The target was a lipocalin-like domain-containing protein from a Marinimicrobia bacterium. Its site spanned several strands and the adjoining loops, and the binder was a helical minibinder of 94 residues.

Target sequence: MKMIFVLLISIIFFYSCEEEEVIEEQSLVGSWEQFEKKTTSSGGWQPLPNGFFWNITFNSDGTHINAQGNFMATYDCTGTWLVSGSRLTIANDCGRKKQDLKMHFSIEDSVLSWVHEFSEAGEKFKRK

Starting binder sequence: SESVAEAFRILDELTRIGEAGGPTPEQREEAKELFVRAIRIALASGDEELLRALYAFMRKHSSYQVQQNILYEAFGGDDDRVDEAMAILERAAQ

Backbone model:
Amino acid sequence: MKMIFVLLISIIFFYSCEEEEVIEEQSLVGSWEQFEKKTTSSGGWQPLPNGFFWNITFNSDGTHINAQGNFMATYDCTGTWLVSGSRLTIANDCGRKKQDLKMHFSIEDSVLSWVHEFSEAGEKFKRK
Amino acid sequence: SESVAEAFRILDELTRIGEAGGPTPEQREEAKELFVRAIRIALASGDEELLRALYAFMRKHSSYQVQQNILYEAFGGDDDRVDEAMAILERAAQ
């Protein structure tokens, strides 16, 4: 009886370890739709003006697809992204390619928020 | 001047178009052309009130990247002209 109990417990733990995959609670991978912005660090979060949008998909292979615009212009871009700790770097293959976007980001309750390192601008996205 | 007055009328029109929402592709292109025209008037005139109004409009209705891309296309892909234009606008807003 004792040895059978130990065997059963060991088998349960073994199967749990072998078949269980760690599902990350927070991941940039996926599709996101902007719903708020701020233009200064001292300003509050504001709703988007009519026609203002930013949709971005982060792919697990380090690529992205994004569309952003307003009522005057829209831009569809692809490019690459990289994460190091809480820092996100985004490179675009369209428009002005002079510099990468660099921001500090966080994800909480399916909301992605970021603030650009040198501008005071920020964006908030909900998971699609 | 008449040019500066026209640029202010353009900003008023763009504000109405932006608030209405839902532009067709043709209406969007027309709005972009109006915006570029207002920017060119402001830069050529150096009128400080117009430059400040334009900068405020840009911060409300464009991300930094969208406004940079509009100017980049308007200036034929000339990064130095875009940098110069942005510096003029930012300085006037101080």

All structures and binding effects described here were computed, and none was measured.

In the starting model, binder helices 1 to 3 gathered around the target's hydrophobic loop residues Phe71 and Met72. Helix 4 lay across target Gln68, Gly69 and Tyr75, and helix 5 reached a basic loop around target Arg96. Each round mutated the reference, meaning the best design so far, and was compared with it.

Round 1 combined His61Leu in helix 3 with Glu73Leu in helix 4. From what the model said, the pair likely diminished binding greatly. His61 had packed against target Phe71 and made a backbone hydrogen bond to target Asn70, while Glu73 had hydrogen-bonded to target Tyr75. The variant could not be placed reliably on the target. Losing polar side chains may have mattered, but neither leucine could be blamed separately. The starting design remained the reference.

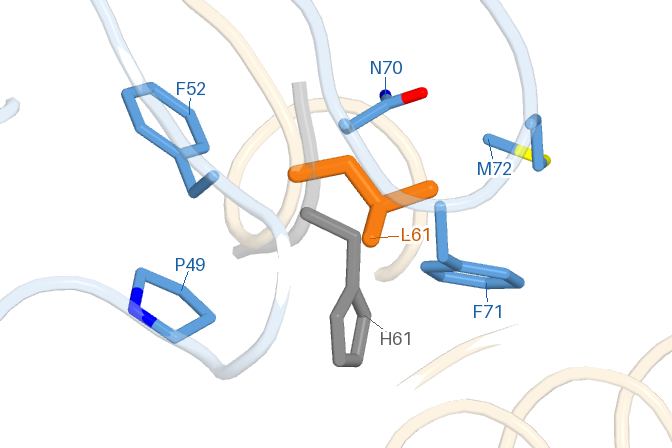
His61Leu laid onto the earlier pose, with the old side chain in gray, the new one in orange and target residues including Asn70 and Phe71 in blue. In every panel, a dashed line is a polar contact in that particular model; the discussion ignores those that don't recur across predictions.

In round 2, once Tyr72Ser and Asp79Gln were introduced, the binder was predicted to be neither tighter nor weaker. In helix 4, the small serine gave up most of the tyrosine's packing against target Gly95 and Arg96. In helix 5, neutral Gln79 traded a salt bridge with target Arg96 for a hydrogen bond and packing with target Lys97. The new contacts may have offset the losses. Neither mutation was kept.

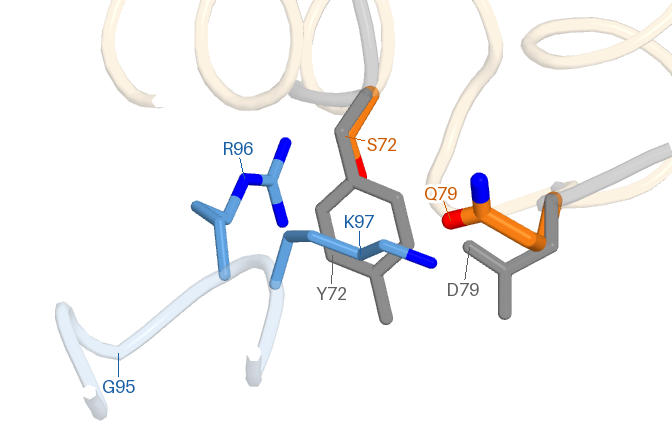
Asp79Gln and Tyr72Ser beside target Gly95, Arg96 and Lys97.

Round 3 tried Ile70Met in helix 4. Provided it was present, the binder's hold was expected to tighten. Isoleucine had packed against target Met72 and Ala73, and methionine extended that packing to target Tyr75, probably because a longer, unbranched side chain could follow more of this hydrophobic patch. Binder Arg28 also gained a hydrogen bond to the backbone of target Phe71, though it and binder Pro23 lost some packing. This variant became the reference.

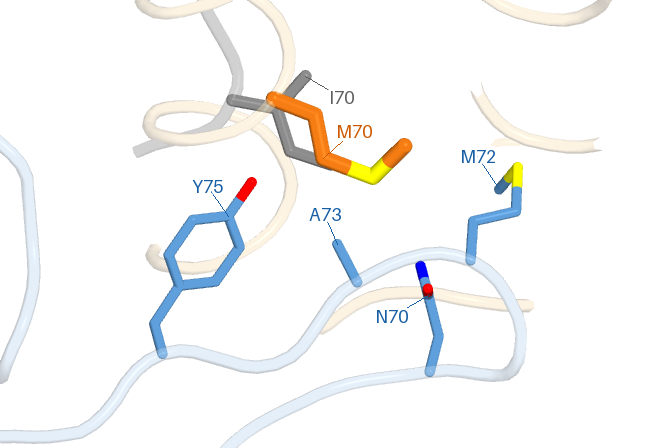
Ile70Met with target Met72, Ala73 and Tyr75.

The round 4 variant, Gly21Val with Asp83Phe, probably bound worse, by the model's estimate. Loop position 21 only grazed target Asn50 with either residue. In helix 5, Asp83 had formed a salt bridge with target Lys97 in the reference, which phenylalanine replaced with packing alone. The cost could have come from the lost charge pair, from reduced flexibility in the binder loop, or from both. The pair was dropped.

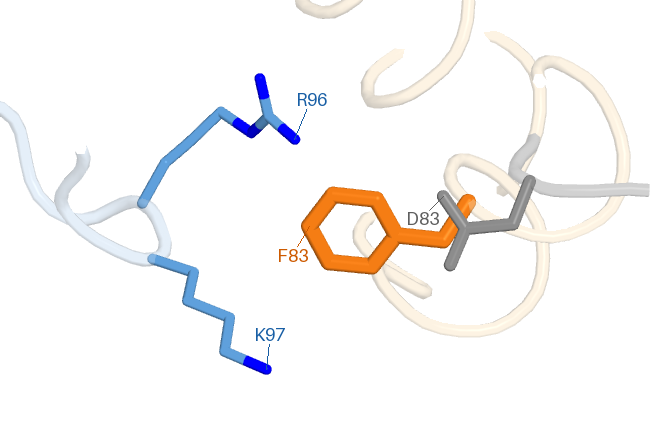
Asp83Phe near target Arg96 and Lys97.

For round 5, Arg28Trp with Val66Thr, the predicted change in binding was a large decrease. Arg28 in helix 2 had hydrogen-bonded to the backbone of target Asn70 and Phe71, and Val66 in helix 4 had rested on target Gln68, Gly69 and Tyr75. Tryptophan removed arginine's flexible hydrogen-bonding tip, while threonine put a hydroxyl into a packed position. No dependable pose emerged to show which mattered more, and the reference stood.

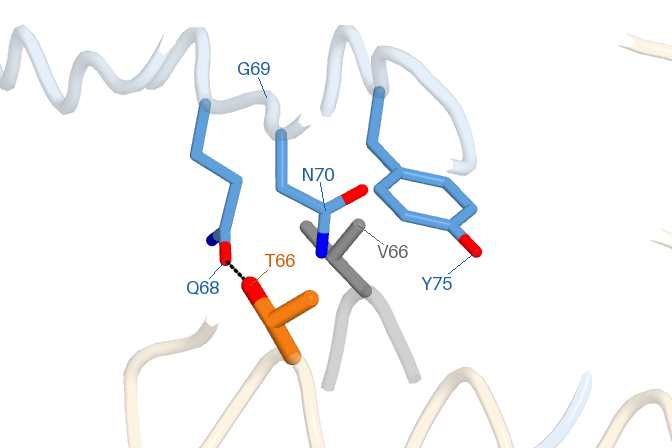
Val66Thr among target Gln68, Gly69, Asn70 and Tyr75.

Round 6 paired Ser62Ala with the reversion Met70Ile, which according to the model likely diminished binding. Alanine, lacking a hydroxyl, lost the hydrogen bond from loop position 62 to target Asn70. Isoleucine kept its contacts with target Met72 and Ala73 but no longer packed against target Tyr75. This agreed with round 3, although the share due to Ser62Ala remained unknown. Ser62 and Met70 were retained.

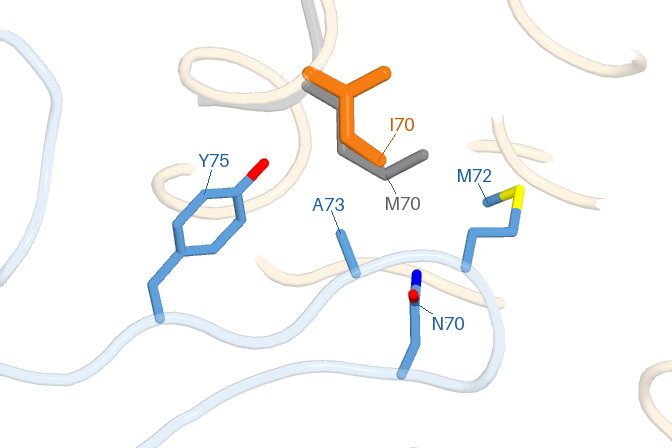
Met70Ile with target Met72, Ala73 and Tyr75.

Once Asp79Glu was introduced alone in round 7, predicted binding stayed about the same. The longer side chain kept its negative charge, yet left the salt bridge with target Arg96 and lay against target Lys97. As in round 2, that particular bridge seemed replaceable. The reference did not change.

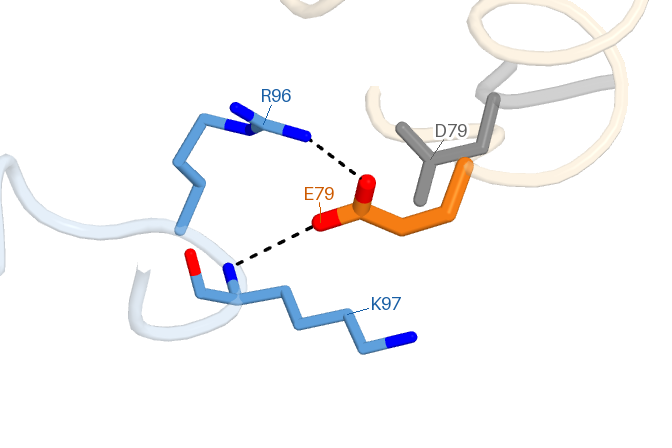
Asp79Glu beside target Arg96 and Lys97.

In round 8, with Phe57Ser and Asp79Glu both present, the binder's grip was expected to hold about steady. Serine in helix 3 lost the ring's packing against target Phe71 and Met72. Glu79 formed a salt bridge with target Lys97, and binder Gln65 and Asn69 gained hydrogen bonds to target Gln68 and Gln99, respectively. Since Asp79Glu alone had been neutral, Phe57 appeared less important than its contacts suggested. The pair was not adopted.

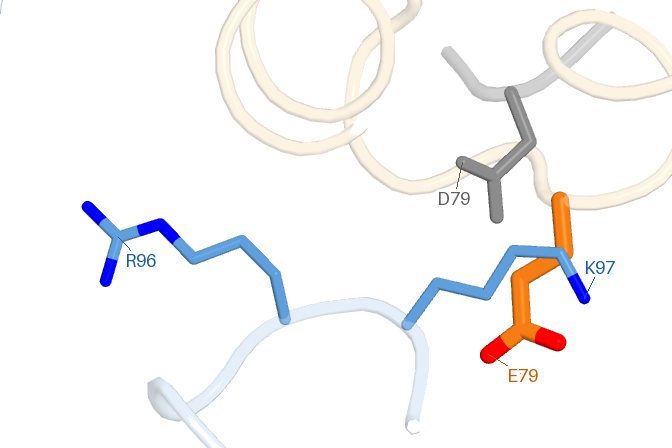
Asp79Glu in the round 8 variant, with target Arg96 and Lys97.

The round 9 variant, Glu19Val with His61Ala, was predicted to bind far worse. Position 19 in helix 1 kept its hydrogen bond to target Asn50, which ran through the binder's backbone. Ala61 touched target Phe52 and Phe71 but lost the backbone hydrogen bond to target Asn70, and neighbouring binder Ser62 lost its bond to the same residue. Histidine may have held this segment in place, consistent with round 1, but an effect of Glu19Val could not be excluded. Both were discarded.

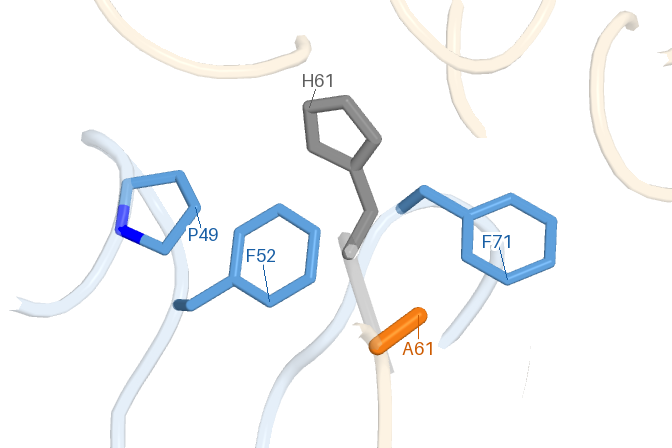
His61Ala with target Pro49, Phe52 and Phe71.

Round 10 made Arg28Met and Lys32Ile, both in helix 2, and the computed effect on binding was a large decrease. Lys32 had only brushed target Met72, whereas Arg28 had bonded to the backbone of target Asn70 and Phe71, which a methionine side chain cannot do. That made position 28 the likelier cause, though the mutations were not separated and the variant had no trustworthy pose. The reference stayed.

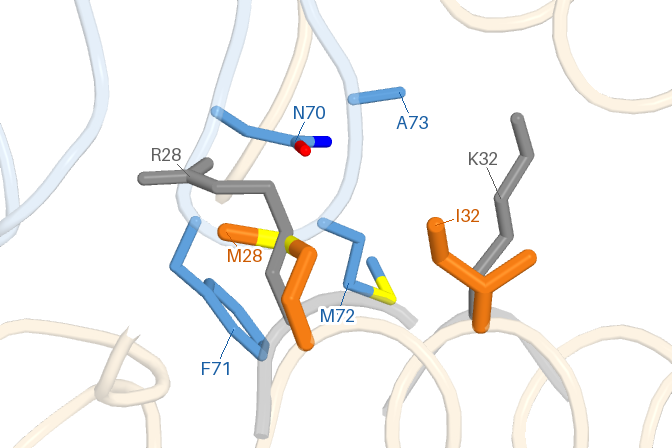
Arg28Met and Lys32Ile laid onto the earlier pose, near target Asn70, Phe71 and Met72.

Round 11 brought Val66Gln and Asp79Tyr, and the model indicated that they likely weakened binding. Gln66 made new hydrogen bonds to target Gln68, Asn70 and the Gly69 backbone, but binder His61 and Ser62 lost theirs to target Asn70. Tyr79 lay against target Arg96 and Lys97 without a salt bridge. Because that bridge had seemed replaceable earlier, the larger glutamine may have displaced more useful bonds than it added, although the bulky tyrosine could also have contributed. Neither was carried forward.

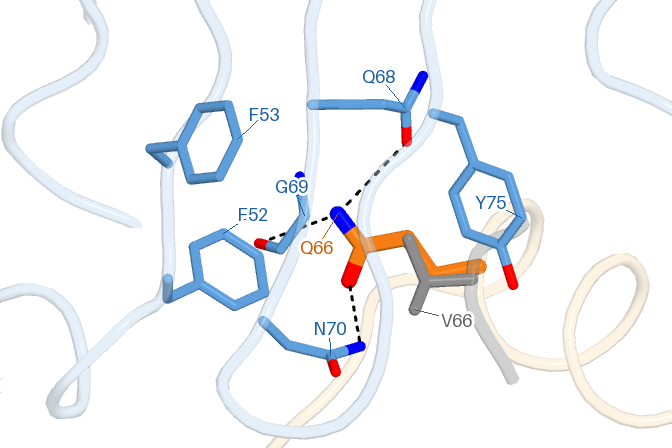
Val66Gln among target Gln68, Gly69, Asn70 and Tyr75.

Once Gln65His was introduced into helix 4 in round 12, the design became a weaker binder in the prediction. Histidine still packed against target Gln68 and also reached target Cys77. Elsewhere, binder Gln68 gained a backbone hydrogen bond to target Arg96, and binder Arg28 lost its bond to the backbone of target Phe71. These mixed changes did not clearly explain the result. Gln65 was kept.

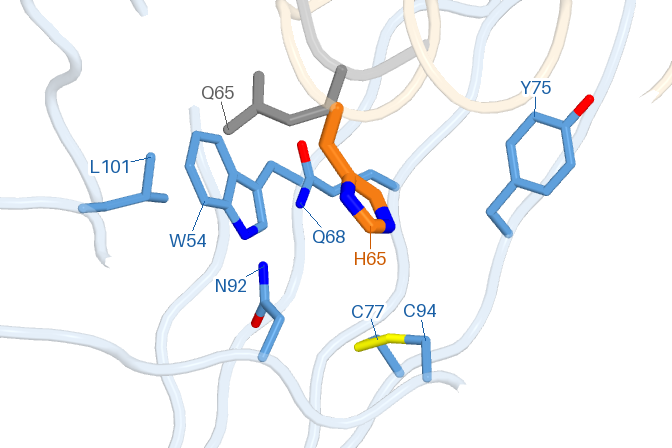
Gln65His with target residues including Trp54, Gln68, Cys77 and Leu101.

Round 13 combined Lys60Tyr and Asp79Glu. Provided both were present, the binder's hold was predicted to tighten. Tyr60 in helix 3 kept the backbone hydrogen bond to target Lys37 and added packing against target Pro49, a favorable kind of partner for an aromatic ring. Glu79 again rested on target Lys97, and binder Asn69 gained a hydrogen bond to target Gln99. Asp79Glu alone had made little difference to the same reference, so the tyrosine probably supplied the gain. Both mutations joined Met70 in the new reference.

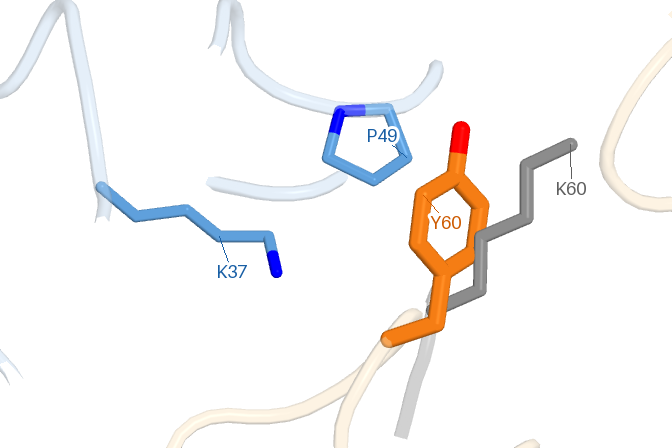
Lys60Tyr beside target Lys37 and Pro49.

The Arg28Trp variant of round 14 bound far worse in the model. Tryptophan packed against target Gly51 and Phe71, but the hydrogen bonds to the backbone of target Asn70 and Phe71 were gone, and helix 4 contacts rearranged around target Gln99. This single mutation isolated position 28, as rounds 5 and 10 had not, and suggested that hydrophobic bulk could not replace arginine's hydrogen bonds. Arg28 stayed.

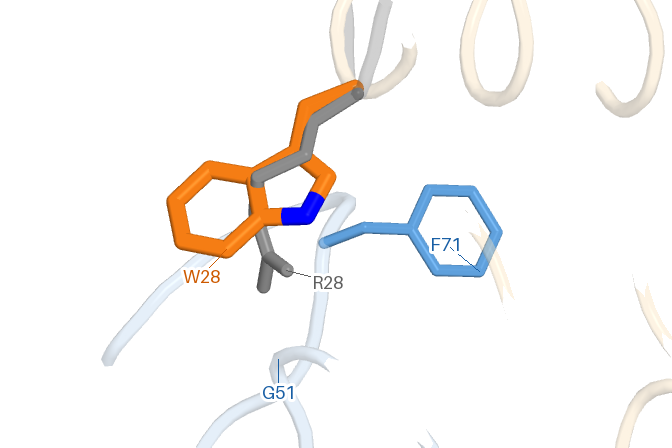
Arg28Trp near target Gly51 and Phe71, with the old binder laid onto the new pose.

For Tyr60Asp with Tyr72Leu in round 15, the predicted change in binding was a steep decrease. Asp60 only skimmed target Lys37, Thr39 and Pro49, so a negative charge near the lysine apparently did not make up for the ring. Leu72 made no lasting contact where tyrosine had lain against target Arg96 and Lys97. The tolerance of Tyr72Ser in round 2 pointed toward position 60, but that comparison involved a different reference and partner mutation. Both tyrosines were retained.

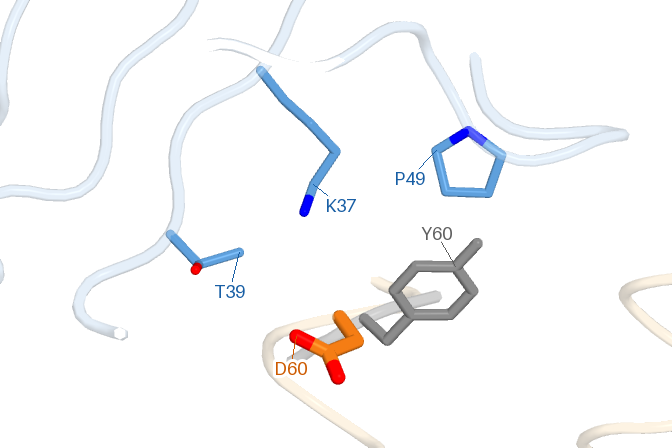
Tyr60Asp with target Lys37, Thr39 and Pro49.

Round 16 tested Asn69Gln in helix 4, which, going by the model, likely diminished binding. Asparagine had fitted against target Tyr75, Cys94 and Arg96 while hydrogen-bonding to target Gln99. Glutamine kept only the Tyr75 contact, and binder Gln65 and Gln68 also lost their bonds to target Gln99. The amide was the same, so the extra methylene probably put it out of position. The mutation was not kept.

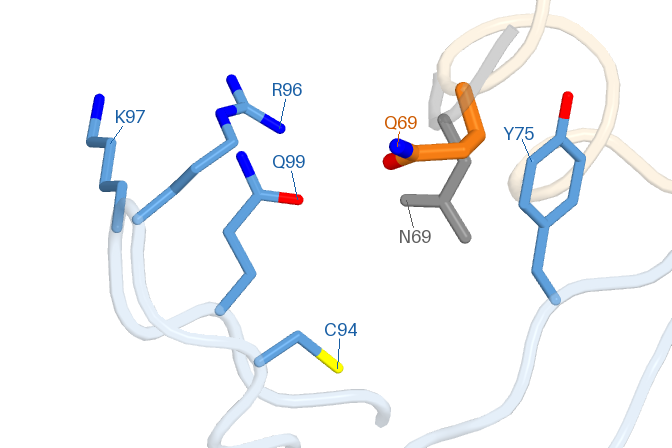
Asn69Gln among target Tyr75, Cys94, Arg96 and Gln99.

The best design was the reference from round 13, carrying Lys60Tyr, Ile70Met and Asp79Glu. It was predicted to bind far better than the starting design, and its interface was modelled with confidence.

Final binder sequence: SESVAEAFRILDELTRIGEAGGPTPEQREEAKELFVRAIRIALASGDEELLRALYAFMRYHSSYQVQQNMLYEAFGGDEDRVDEAMAILERAAQ

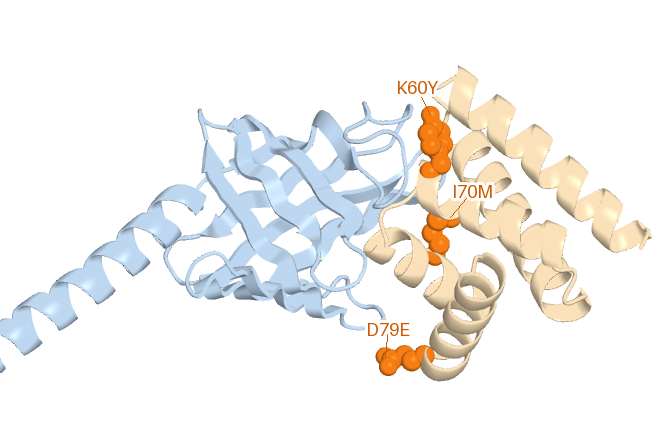
The whole final complex, with the target in pale blue, the binder in pale orange and the side chains that differ from the start as orange spheres.

Overall, the predictions favored a binder that surrounded target Phe71 and Met72 while hydrogen-bonding in and around target Asn70. Arginine at binder position 28 had the clearest support, and His61 and Ser62 appeared to help, though they were changed only in pairs. The preferred packing came from a flexible methionine at binder position 70, reaching target Tyr75, and an aromatic ring at 60, against target Pro49. Along helix 4, the model favored glutamine at 65, the shorter asparagine at 69 and, less certainly, a compact nonpolar valine at 66.

Facing the target's basic loop, binder position 79 accepted aspartate, glutamate or glutamine, while an acid at 83 seemed worth keeping. Position 57 tolerated the loss of its ring. The predictions argued against swapping the polar anchors for hydrophobic residues, removing both interface tyrosines at 60 and 72, or enlarging the side chains at 65, 66 and 69, even where the replacement made new contacts.